# Side-chain changes in a nanobody directed at an acidic helix

The site posed a problem of mixed chemistry. A helix crowded with glutamates ran into a patch of aromatic and aliphatic residues, so a binder had to cover greasy surface without stranding carboxylates away from water. The target was an SRPBCC domain-containing protein from Actinomycetes, and the binder was a 125-residue nanobody. Nothing was measured at the bench; all structures and effects described here were computed.

Target sequence: MSSYEARLTITREGAGLTARLALPGRTAQDALGAFTEPESLRKWWPGELTADLRRGGAYRVHFAPLGQTMTGVVEAYVPDERLVFTWGWAHELELAGRYQVAVSVHDQPDGTVLELQHGPRPGAELTPREGEVEGHLEGWEYFLPRLALAV

Starting nanobody: EVQLVESGGGLVEAGGSLRLSCVASGLTSSIHAMAWFRQVPGQEREFVSHIVVSSGRTYYADSVKGRFTISRDNAKNAMYLQMNELKPDDTAVYYCAAQKLPADNTFSSSSYDFWGQGTQVTVSS

Co-folded model of the target and the binder:
Amino acid sequence: MSSYEARLTITREGAGLTARLALPGRTAQDALGAFTEPESLRKWWPGELTADLRRGGAYRVHFAPLGQTMTGVVEAYVPDERLVFTWGWAHELELAGRYQVAVSVHDQPDGTVLELQHGPRPGAELTPREGEVEGHLEGWEYFLPRLALAV
Amino acid sequence: EVQLVESGGGLVEAGGSLRLSCVASGLTSSIHAMAWFRQVPGQEREFVSHIVVSSGRTYYADSVKGRFTISRDNAKNAMYLQMNELKPDDTAVYYCAAQKLPADNTFSSSSYDFWGQGTQVTVSS
């Protein structure tokens, strides 16, 4: 039995969630690249990434299967370490930017760990719509294992 | 490419129980999750319950928590809704729905790709 199988833990905390994904045999560059490189991202997240990876730059993913565009703003980018972007949808821009996604990657002796937090931005007043946090949780629960297979 | 057929609706007295079934056919390996919605004529479809095929994770509308139980038989590609302690307000057409990929709002009918034709549930007082 492989001791290096990818492992996802995901928990909900109020209007947010925290996910941890173990990536045996991968580097921090591999893991964060899955969120920053268009060719890598499309392998696990069925979307076309357009990003300007600097604070204030756009972070946009068009999901053709859904006919929807996630649109955000980069709040932080540290190569091979961390990416933070705001989370919203192009079809409801009045609600955009109230959520953020923070991705951190940490090298380990035999792989890397990706940690993801998706929740209200600091200081945002946010009452989640019914089904919204559930949708965020199901999305990461579905796609993060696919990231593990794609990197 | 996915077809859904509901059954099990009917007339029941308040306080009674019904079990709805939904059988999926076609490209059923493409299904991520299934759900029940209900609709009273002239109103929007209302979320009832949701189940993830692979994990068995479930969600319920607050109005049915503790009374309804969603379940799935993966070998039969079937989903069930056990409805207990039925109230006249539960009267509606119940629809089976399926979703190929997770969407941003699990409770929204717009997040579901395939729909059955519905089965009538009528709860008399």
């Amino acid at each position: 039995m492989s001791s290096y199988e990818a492992r996802l833990t995901i928990t909900r905390e109020g209007a947010g969630l925290t996910a941890r994904l173990a990536l045996p045999g991968r580097t921090a560059q591999d893991a964060l690249g899955a969120f920053t490189e268009p060719e890598s991202l499309r392998k696990w997240w069925p979307g076309e990434l357009t990003a300007d990876l600097r604070r204030g730059g756009a972070y946009r993913v068009h999901f053709a299967p859904l006919g929807q565009t996630m649109t955000g703003v980069v709040e932080a980018y540290v190569p091979d370490e961390r990416l933070v972007f705001t989370w919203g949808w192009a079809h409801e821009l009045e609600l955009a930017g109230r959520y953020q996604v923070a991705v951190s990657v940490h090298d380990q002796p035999d792989g890397t760990v990706l940690e993801l937090q998706h929740g209200p931005r600091p200081g945002a007043e946010l009452t989640p719509r019914e089904g919204e946090v559930e949708g965020h949780l199901e999305g990461w629960e579905y796609f993060l294992p696919r990231l593990a297979l794609a990197v | 490419e996915v077809q859904l057929v509901e059954s099990g609706g009917g007339l029941v007295e308040a306080g009674g129980s019904l079990r709805l079934s939904c059988v999926a056919s076609g490209l059923t390996s493409s299904i991520h999750a299934m759900a029940w919605f209900r609709q009273v004529p002239g109103q929007e479809r209302e979320f009832v319950s949701h189940i993830v095929v692979s994990s068995g994770r479930t969600y319920y509308a607050d109005s049915v928590k503790g009374r309804f139980t969603i379940s799935r038989d993966n070998a039969k590609n079937a989903m069930y809704l056990q409805m207990n302690e039925l109230k006249p307000d539960d009267t509606a057409v119940y629809y089976c729905a399926a979703q190929k990929l997770p969407a941003d709002n699990t409770f929204s009918s717009s997040s579901y790709d395939f729909w059955g034709q519905g089965t009538q549930v009528t709860v008399s007082s």

Residues are numbered sequentially along each chain, not by an antibody scheme. All changes were made in the nanobody, and each mutant was compared with the baseline, the best design up to that point.

## p.Pro102Asn + p.Phe107Tyr

In CDR3, Pro102 lay against target Glu138, Gly139, Tyr142 and Phe143, and Phe107 against target Glu130, Gly131 and Glu134. The mutant was predicted to be a much weaker hit than the baseline. It could not be placed reliably. A polar amide may have suited the aromatic patch poorly, but neither change was tested alone.

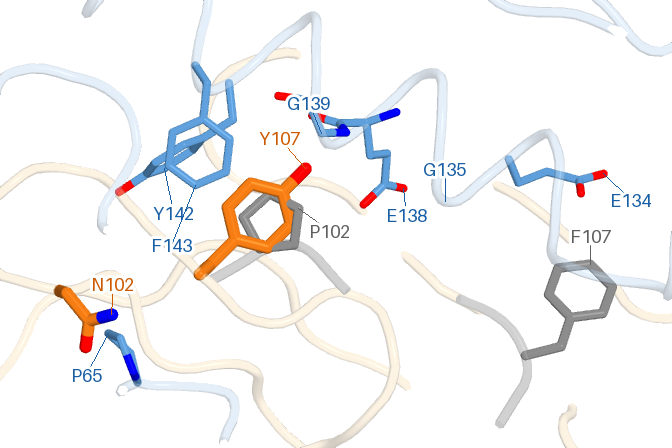
Changes p.Pro102Asn + p.Phe107Tyr overlaid on the baseline pose near target Glu134, Glu138, Tyr142 and Phe143, with old side chains gray, new ones orange and target residues blue. Here and below, any dashes link polar atoms that lie close in one sampled model; a bond that most other predictions lack is treated as absent in the text.

## p.Thr58Pro

Thr58 in CDR2 had no persistent contact with the target. Of the two designs, the better predicted binder was the baseline. Pro58 also made no steady contact. Nanobody Asp104 gained a hydrogen bond to target Trp89, but Thr106 lost its bonds to the backbone of target Gly131 and Gly135. Proline may have acted indirectly, by distorting the backbone beside CDR2.

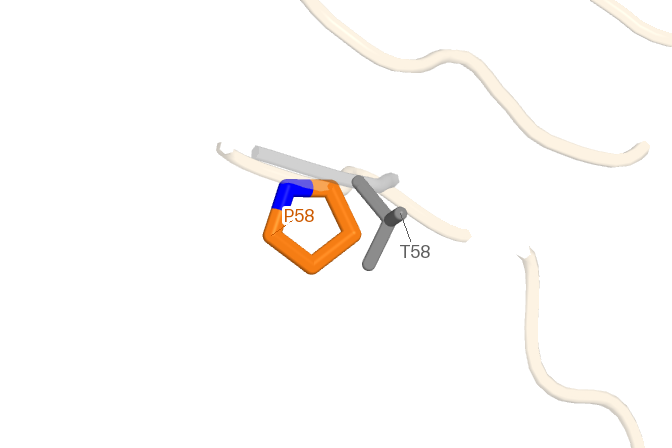
Change p.Thr58Pro, with no target residue near enough to draw.

## p.Leu101Arg + p.Phe107Tyr

Leu101 in CDR3 touched target Pro65, Tyr142 and Phe143, while Phe107 covered target Glu130, Gly131 and Glu134. With both replaced, predicted recognition deteriorated sharply. No dependable complex emerged. A charge in the hydrophobic patch was a plausible cause, although Tyr107 could also have been responsible.

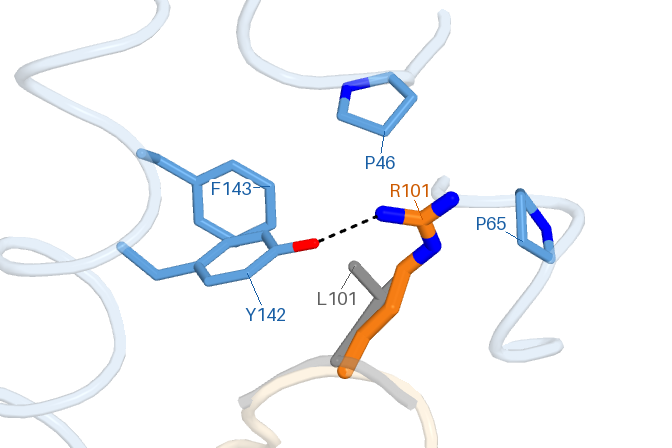
Change p.Leu101Arg among target Pro46, Pro65, Tyr142 and Phe143.

## p.Arg57Gln + p.Tyr59Ile

In CDR2, Arg57 formed a salt bridge with target Glu141 and touched Leu137, and Tyr59 rested on target Glu134 and Glu138. This mutant was modelled as a far weaker hit than the baseline. Its binding mode was unresolved. A charge and a broad ring had been removed together, so their contributions could not be separated.

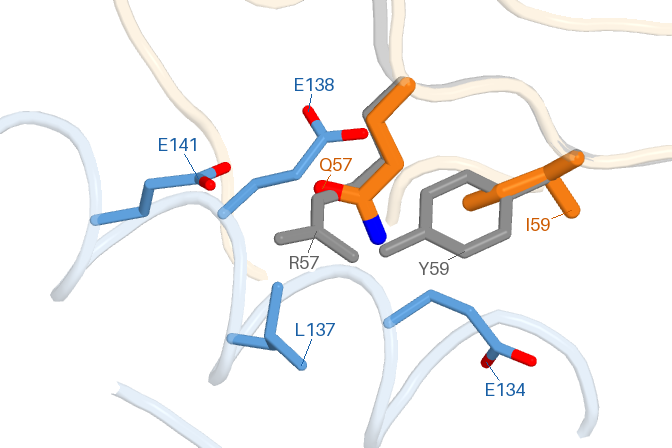
Changes p.Arg57Gln + p.Tyr59Ile overlaid on the baseline pose beside target Glu134, Leu137, Glu138 and Glu141.

## p.Arg57Val

This change removed only Arg57, the partner of target Leu137 and Glu141. Neither mutant nor baseline was the clearly better predicted binder, and the baseline was retained. Val57 made no lasting contact, while nanobody Asp104 gained hydrogen bonds to target Trp87, Trp89 and His136. The salt bridge appeared dispensable, or its loss was offset by those bonds.

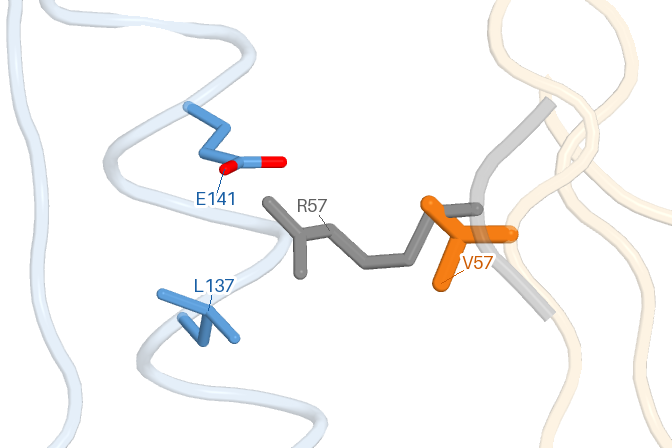
Change p.Arg57Val near target Leu137 and Glu141.

## p.Arg57Lys + p.Asn105His

Arg57 paired with target Glu141, and Asn105 in CDR3 hydrogen-bonded to the backbone of target Glu130 and touched Gly131. Recognition was predicted to deteriorate greatly. The mutant found no convincing orientation. Since position 57 had tolerated valine, the bulkier His105 was the likelier cause, though it was not isolated.

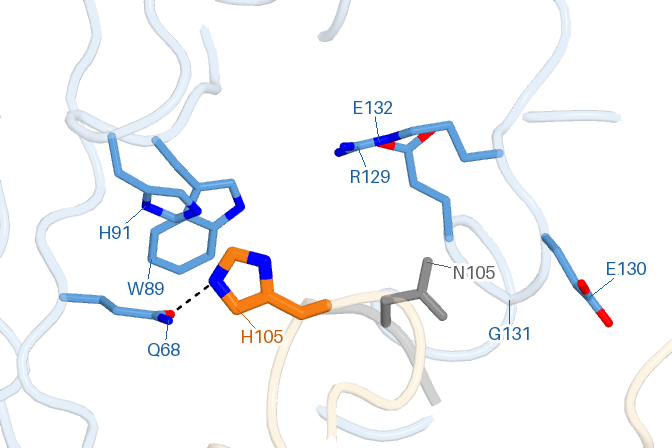
Change p.Asn105His near target Trp89, His91, Glu130 and Gly131.

## p.Ser55Phe + p.Phe107Trp

Ser55 in CDR2 only grazed target Glu141, whereas Phe107 lay across target Glu130, Gly131 and Glu134. The computed result was a much weaker hit than the baseline. No reliable placement was obtained. Both changes added bulk, and either could have crowded the helix.

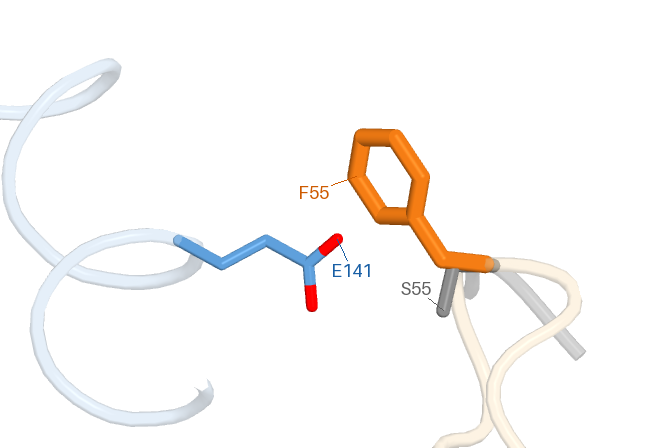
Change p.Ser55Phe overlaid on the baseline pose beside target Glu141.

## p.Phe107Ser

Here the ring covering target Glu130, Gly131 and Glu134 was the only side chain replaced. Of the two designs, the better predicted binder was the mutant, which became the baseline. Ser107 touched only Glu130. Nanobody Asp104 gained hydrogen bonds to target Trp87 and Trp89 while approaching the like charge of Glu132, and Thr106 lost its bond to target Gly135. The benefit may have come from CDR3 resettling rather than from serine itself.

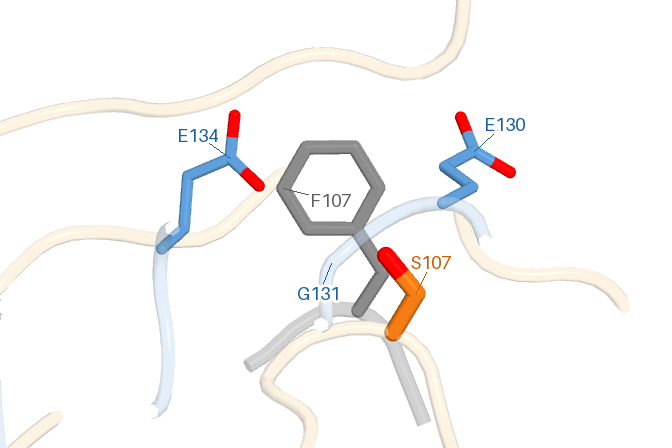
Change p.Phe107Ser beside target Glu130, Gly131 and Glu134.

## p.Val52Glu

Val52 in CDR2 had sat against target Glu138 in the starting complex. With glutamate there, predicted recognition deteriorated severely. The nanobody no longer adopted a credible pose. Repulsion between neighbouring carboxylates was the probable reason.

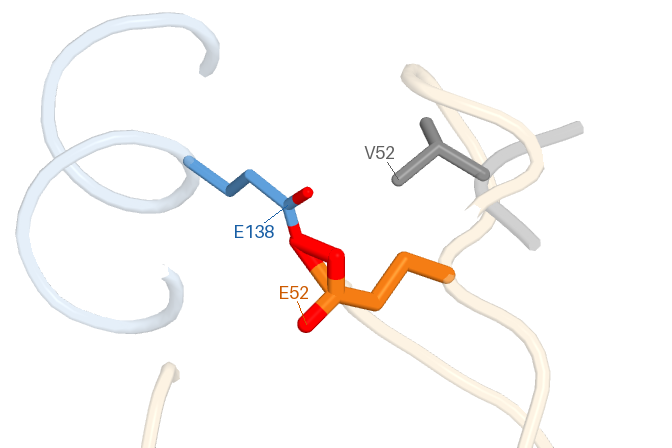
Change p.Val52Glu next to target Glu138.

## p.Asp104Leu

Asp104 in CDR3 hydrogen-bonded to target Trp87, Trp89 and His136, despite lying near the acidic Glu92 and Glu132. The leucine mutant was a far weaker predicted hit than the baseline. Leu104 still touched Trp89 but made none of those bonds, and nanobody Thr106 lost contact with target Glu134. The hydrogen bonds apparently outweighed any charge repulsion.

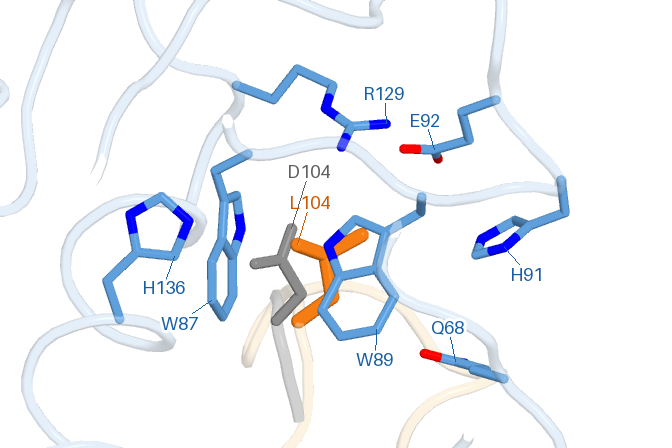
Change p.Asp104Leu among target Trp87, Trp89, Glu92 and His136.

## p.His32Arg + p.Ser107Asn

His32 in CDR1 brushed target Glu138 and Tyr142, and Ser107 touched target Glu130. The better predicted binder, by a wide margin, was the baseline. The mutant's position on the target was uncertain. Arginine might have been too long to fit despite its complementary charge, but Asn107 could not be excluded as the cause.

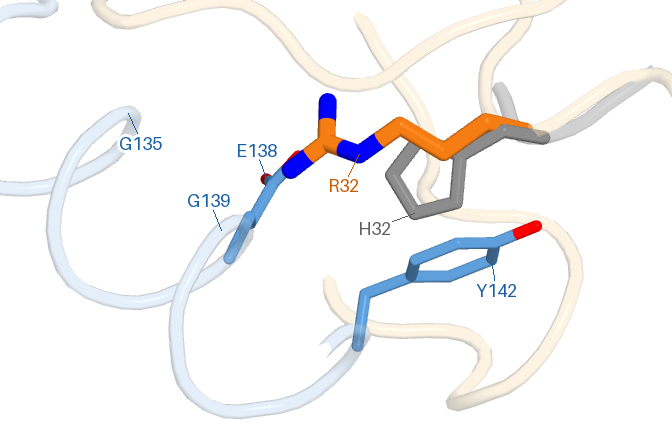
Change p.His32Arg overlaid on the baseline pose near target Gly135, Glu138, Gly139 and Tyr142.

## p.Thr106Pro

Thr106 in CDR3 shared a backbone hydrogen bond with target Gly131 and touched Glu134. With proline in its place, predicted recognition improved, and the mutant became the baseline. Pro106 lacked that bond but lay against Glu134 and Gly135. Nanobody Asp104 exchanged its bonds to target Trp87 and Trp89 for backbone and side-chain bonds to Gln68, and moved away from Glu132. Proline probably stiffened the loop and fitted the flat surface left by the glycine.

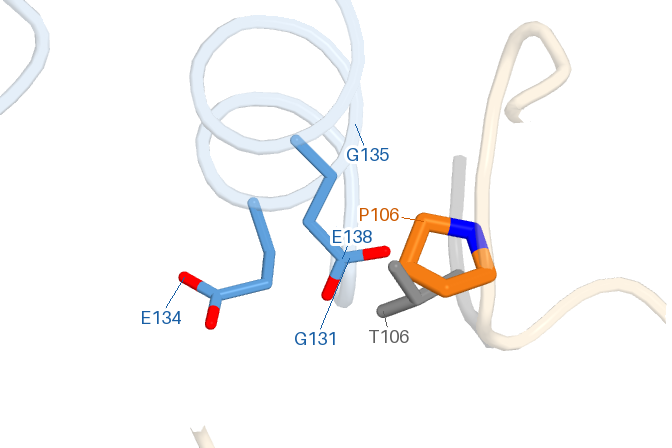
Change p.Thr106Pro against target Gly131, Glu134, Gly135 and Glu138.

## p.Leu101Met

Leu101 now contacted target Leu66 and Tyr142. The methionine mutant was predicted to be a comparable hit, so the baseline stood. Met101 kept both neighbours and also reached target Pro46 and Phe143. Its greater flexibility may have cancelled the value of the wider contact.

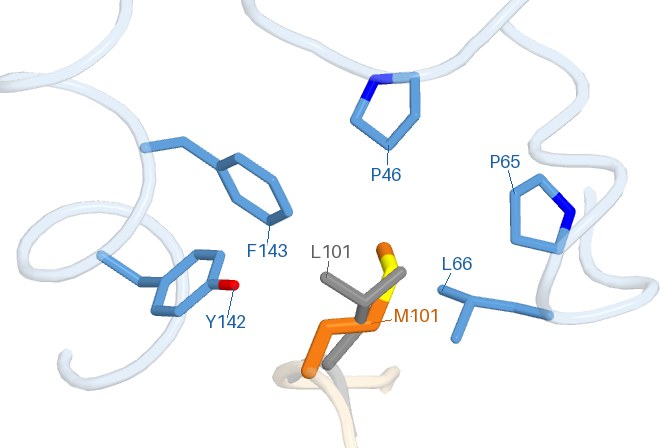
Change p.Leu101Met among target Pro46, Leu66, Tyr142 and Phe143.

## p.Ala103Val

Ala103 in CDR3 touched target Leu66. Of mutant and baseline, the better modelled binder was the baseline. Val103 additionally reached target Phe63, Trp89 and Phe143, but nanobody Asp104 lost its backbone bond to target Gln68 and its contact with His91, while also leaving Glu92. The branched side chain seemed to displace its neighbour.

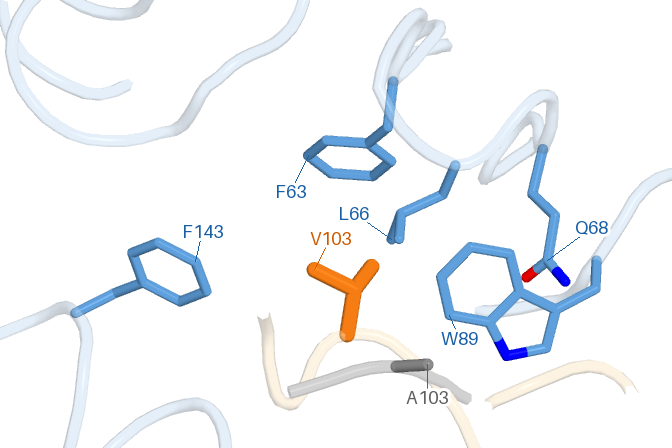
Change p.Ala103Val among target Phe63, Leu66, Gln68, Trp89 and Phe143.

## p.Ser107Thr

Ser107 lay against target Glu130 and hydrogen-bonded to its backbone. With threonine, predicted recognition continued essentially unaltered, and serine was kept. Thr107 touched Glu130 without the bond, and nanobody Pro106 lost contact with target Gly135. Neither interaction appeared decisive.

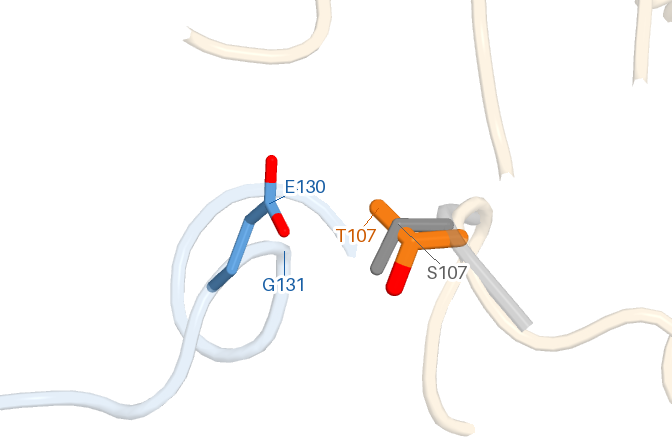
Change p.Ser107Thr beside target Glu130 and Gly131.

## p.Tyr59Arg

Tyr59 hydrogen-bonded to the backbone of target Gly131 and rested on Gly131 and Glu134. The arginine mutant was computed to be a weaker hit than the baseline. Arg59 retained only the Glu134 contact and formed no salt bridge. A flat ring probably covered the helix better than a flexible cation.

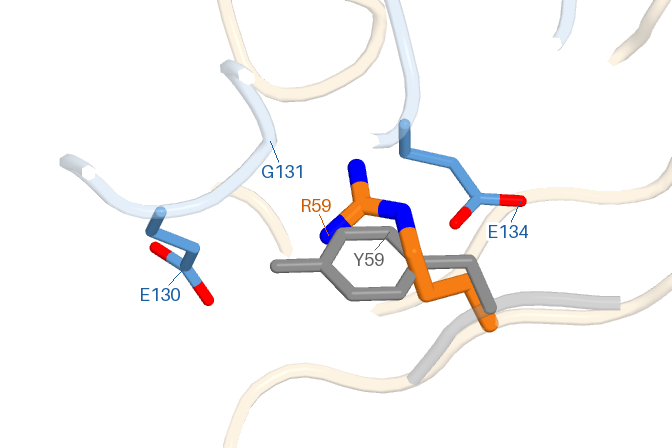
Change p.Tyr59Arg near target Glu130, Gly131 and Glu134.

## p.His32Phe + p.Ser107Phe

His32 touched target Tyr142, and Ser107 bonded to the backbone of target Glu130. The better predicted binder of the two was the mutant, which became the baseline. Phe32 contacted Glu138 as well as Tyr142, and the restored Phe107 again covered Glu130, Gly131 and Glu134. Nanobody Tyr59 shifted from target Gly131 to Glu138, and framework Asp62 approached the like-charged target Glu130.

Broader coverage by the rings may have helped, but neither change could be credited alone. Because removing Phe107 had been favorable earlier, its value may have depended on Pro106 or Phe32.

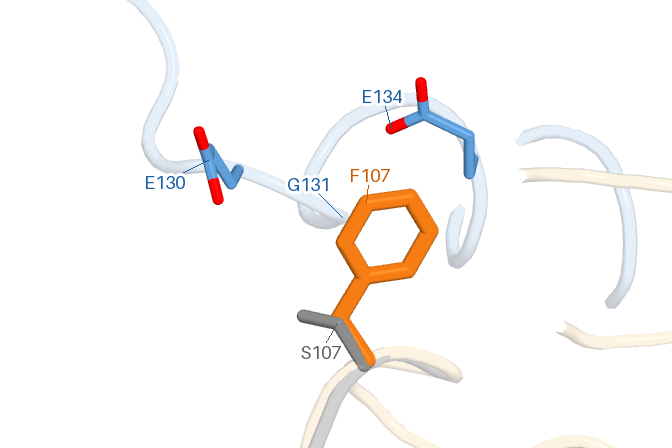
Change p.Ser107Phe against target Glu130, Gly131 and Glu134.

## p.Tyr59Arg

In the new baseline, Tyr59 lay on target Glu134 and Glu138 without its former hydrogen bond. With arginine substituted, predicted recognition deteriorated. Arg59 touched only Glu134 and came near the like charge of target Arg12. Lost ring contact could explain the result in both backgrounds, with repulsion possibly contributing here.

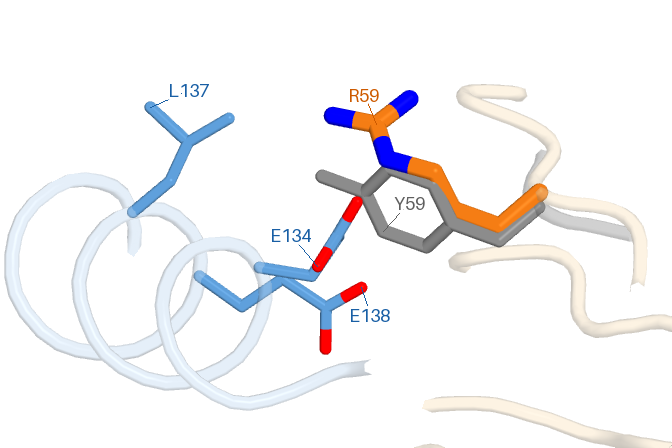
Change p.Tyr59Arg near target Glu134, Leu137 and Glu138.

## The best design

The best design carried p.His32Phe + p.Thr106Pro, with position 107 returned to its original phenylalanine. It was predicted to bind far better than the starting nanobody, and its interface was modelled with confidence.

Final nanobody: EVQLVESGGGLVEAGGSLRLSCVASGLTSSIFAMAWFRQVPGQEREFVSHIVVSSGRTYYADSVKGRFTISRDNAKNAMYLQMNELKPDDTAVYYCAAQKLPADNPFSSSSYDFWGQGTQVTVSS

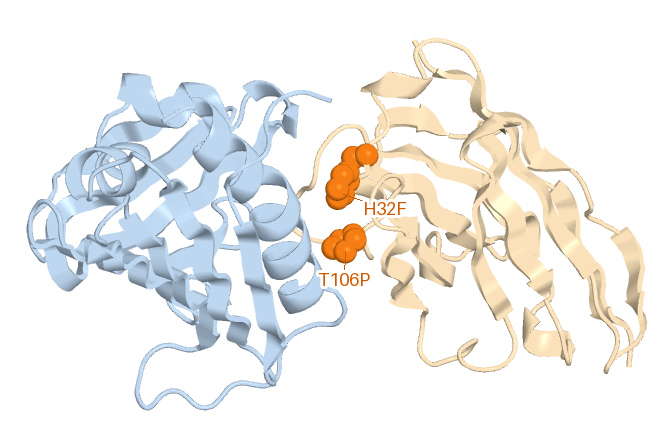
The whole final complex, with the target pale blue, the nanobody pale orange and side chains that differ from the start as orange spheres.

## What the target wanted from a binder

The predictions favored a CDR3 that carried most of the interface. Leucine or methionine at 101, Pro102 and a small Ala103 covered the patch formed by target Leu66, Tyr142 and Phe143. Position 104 needed a hydrogen-bonding side chain, with aspartate finally engaging target Gln68 and His91. Asn105 held the backbone of target Glu130, and a compact Pro106 fitted over target Gly135.

Along the acidic helix, the favored design relied largely on rings. Nanobody Phe32, Tyr59 and Phe107 lay against the glutamates, and His50 hydrogen-bonded to target Glu138. Position 107 depended on context, accommodating serine, threonine or phenylalanine, and the Arg57 salt bridge was replaceable when tested alone.

The predictions argued against an acid at 52, proline at 58, arginine at 59, valine at 103 and leucine at 104. Arginine at 32 or 101, Asn102, His105 and larger rings at 107 were suspect, but appeared only in paired changes. Neither added positive charge nor added contact was enough by itself to improve predicted binding.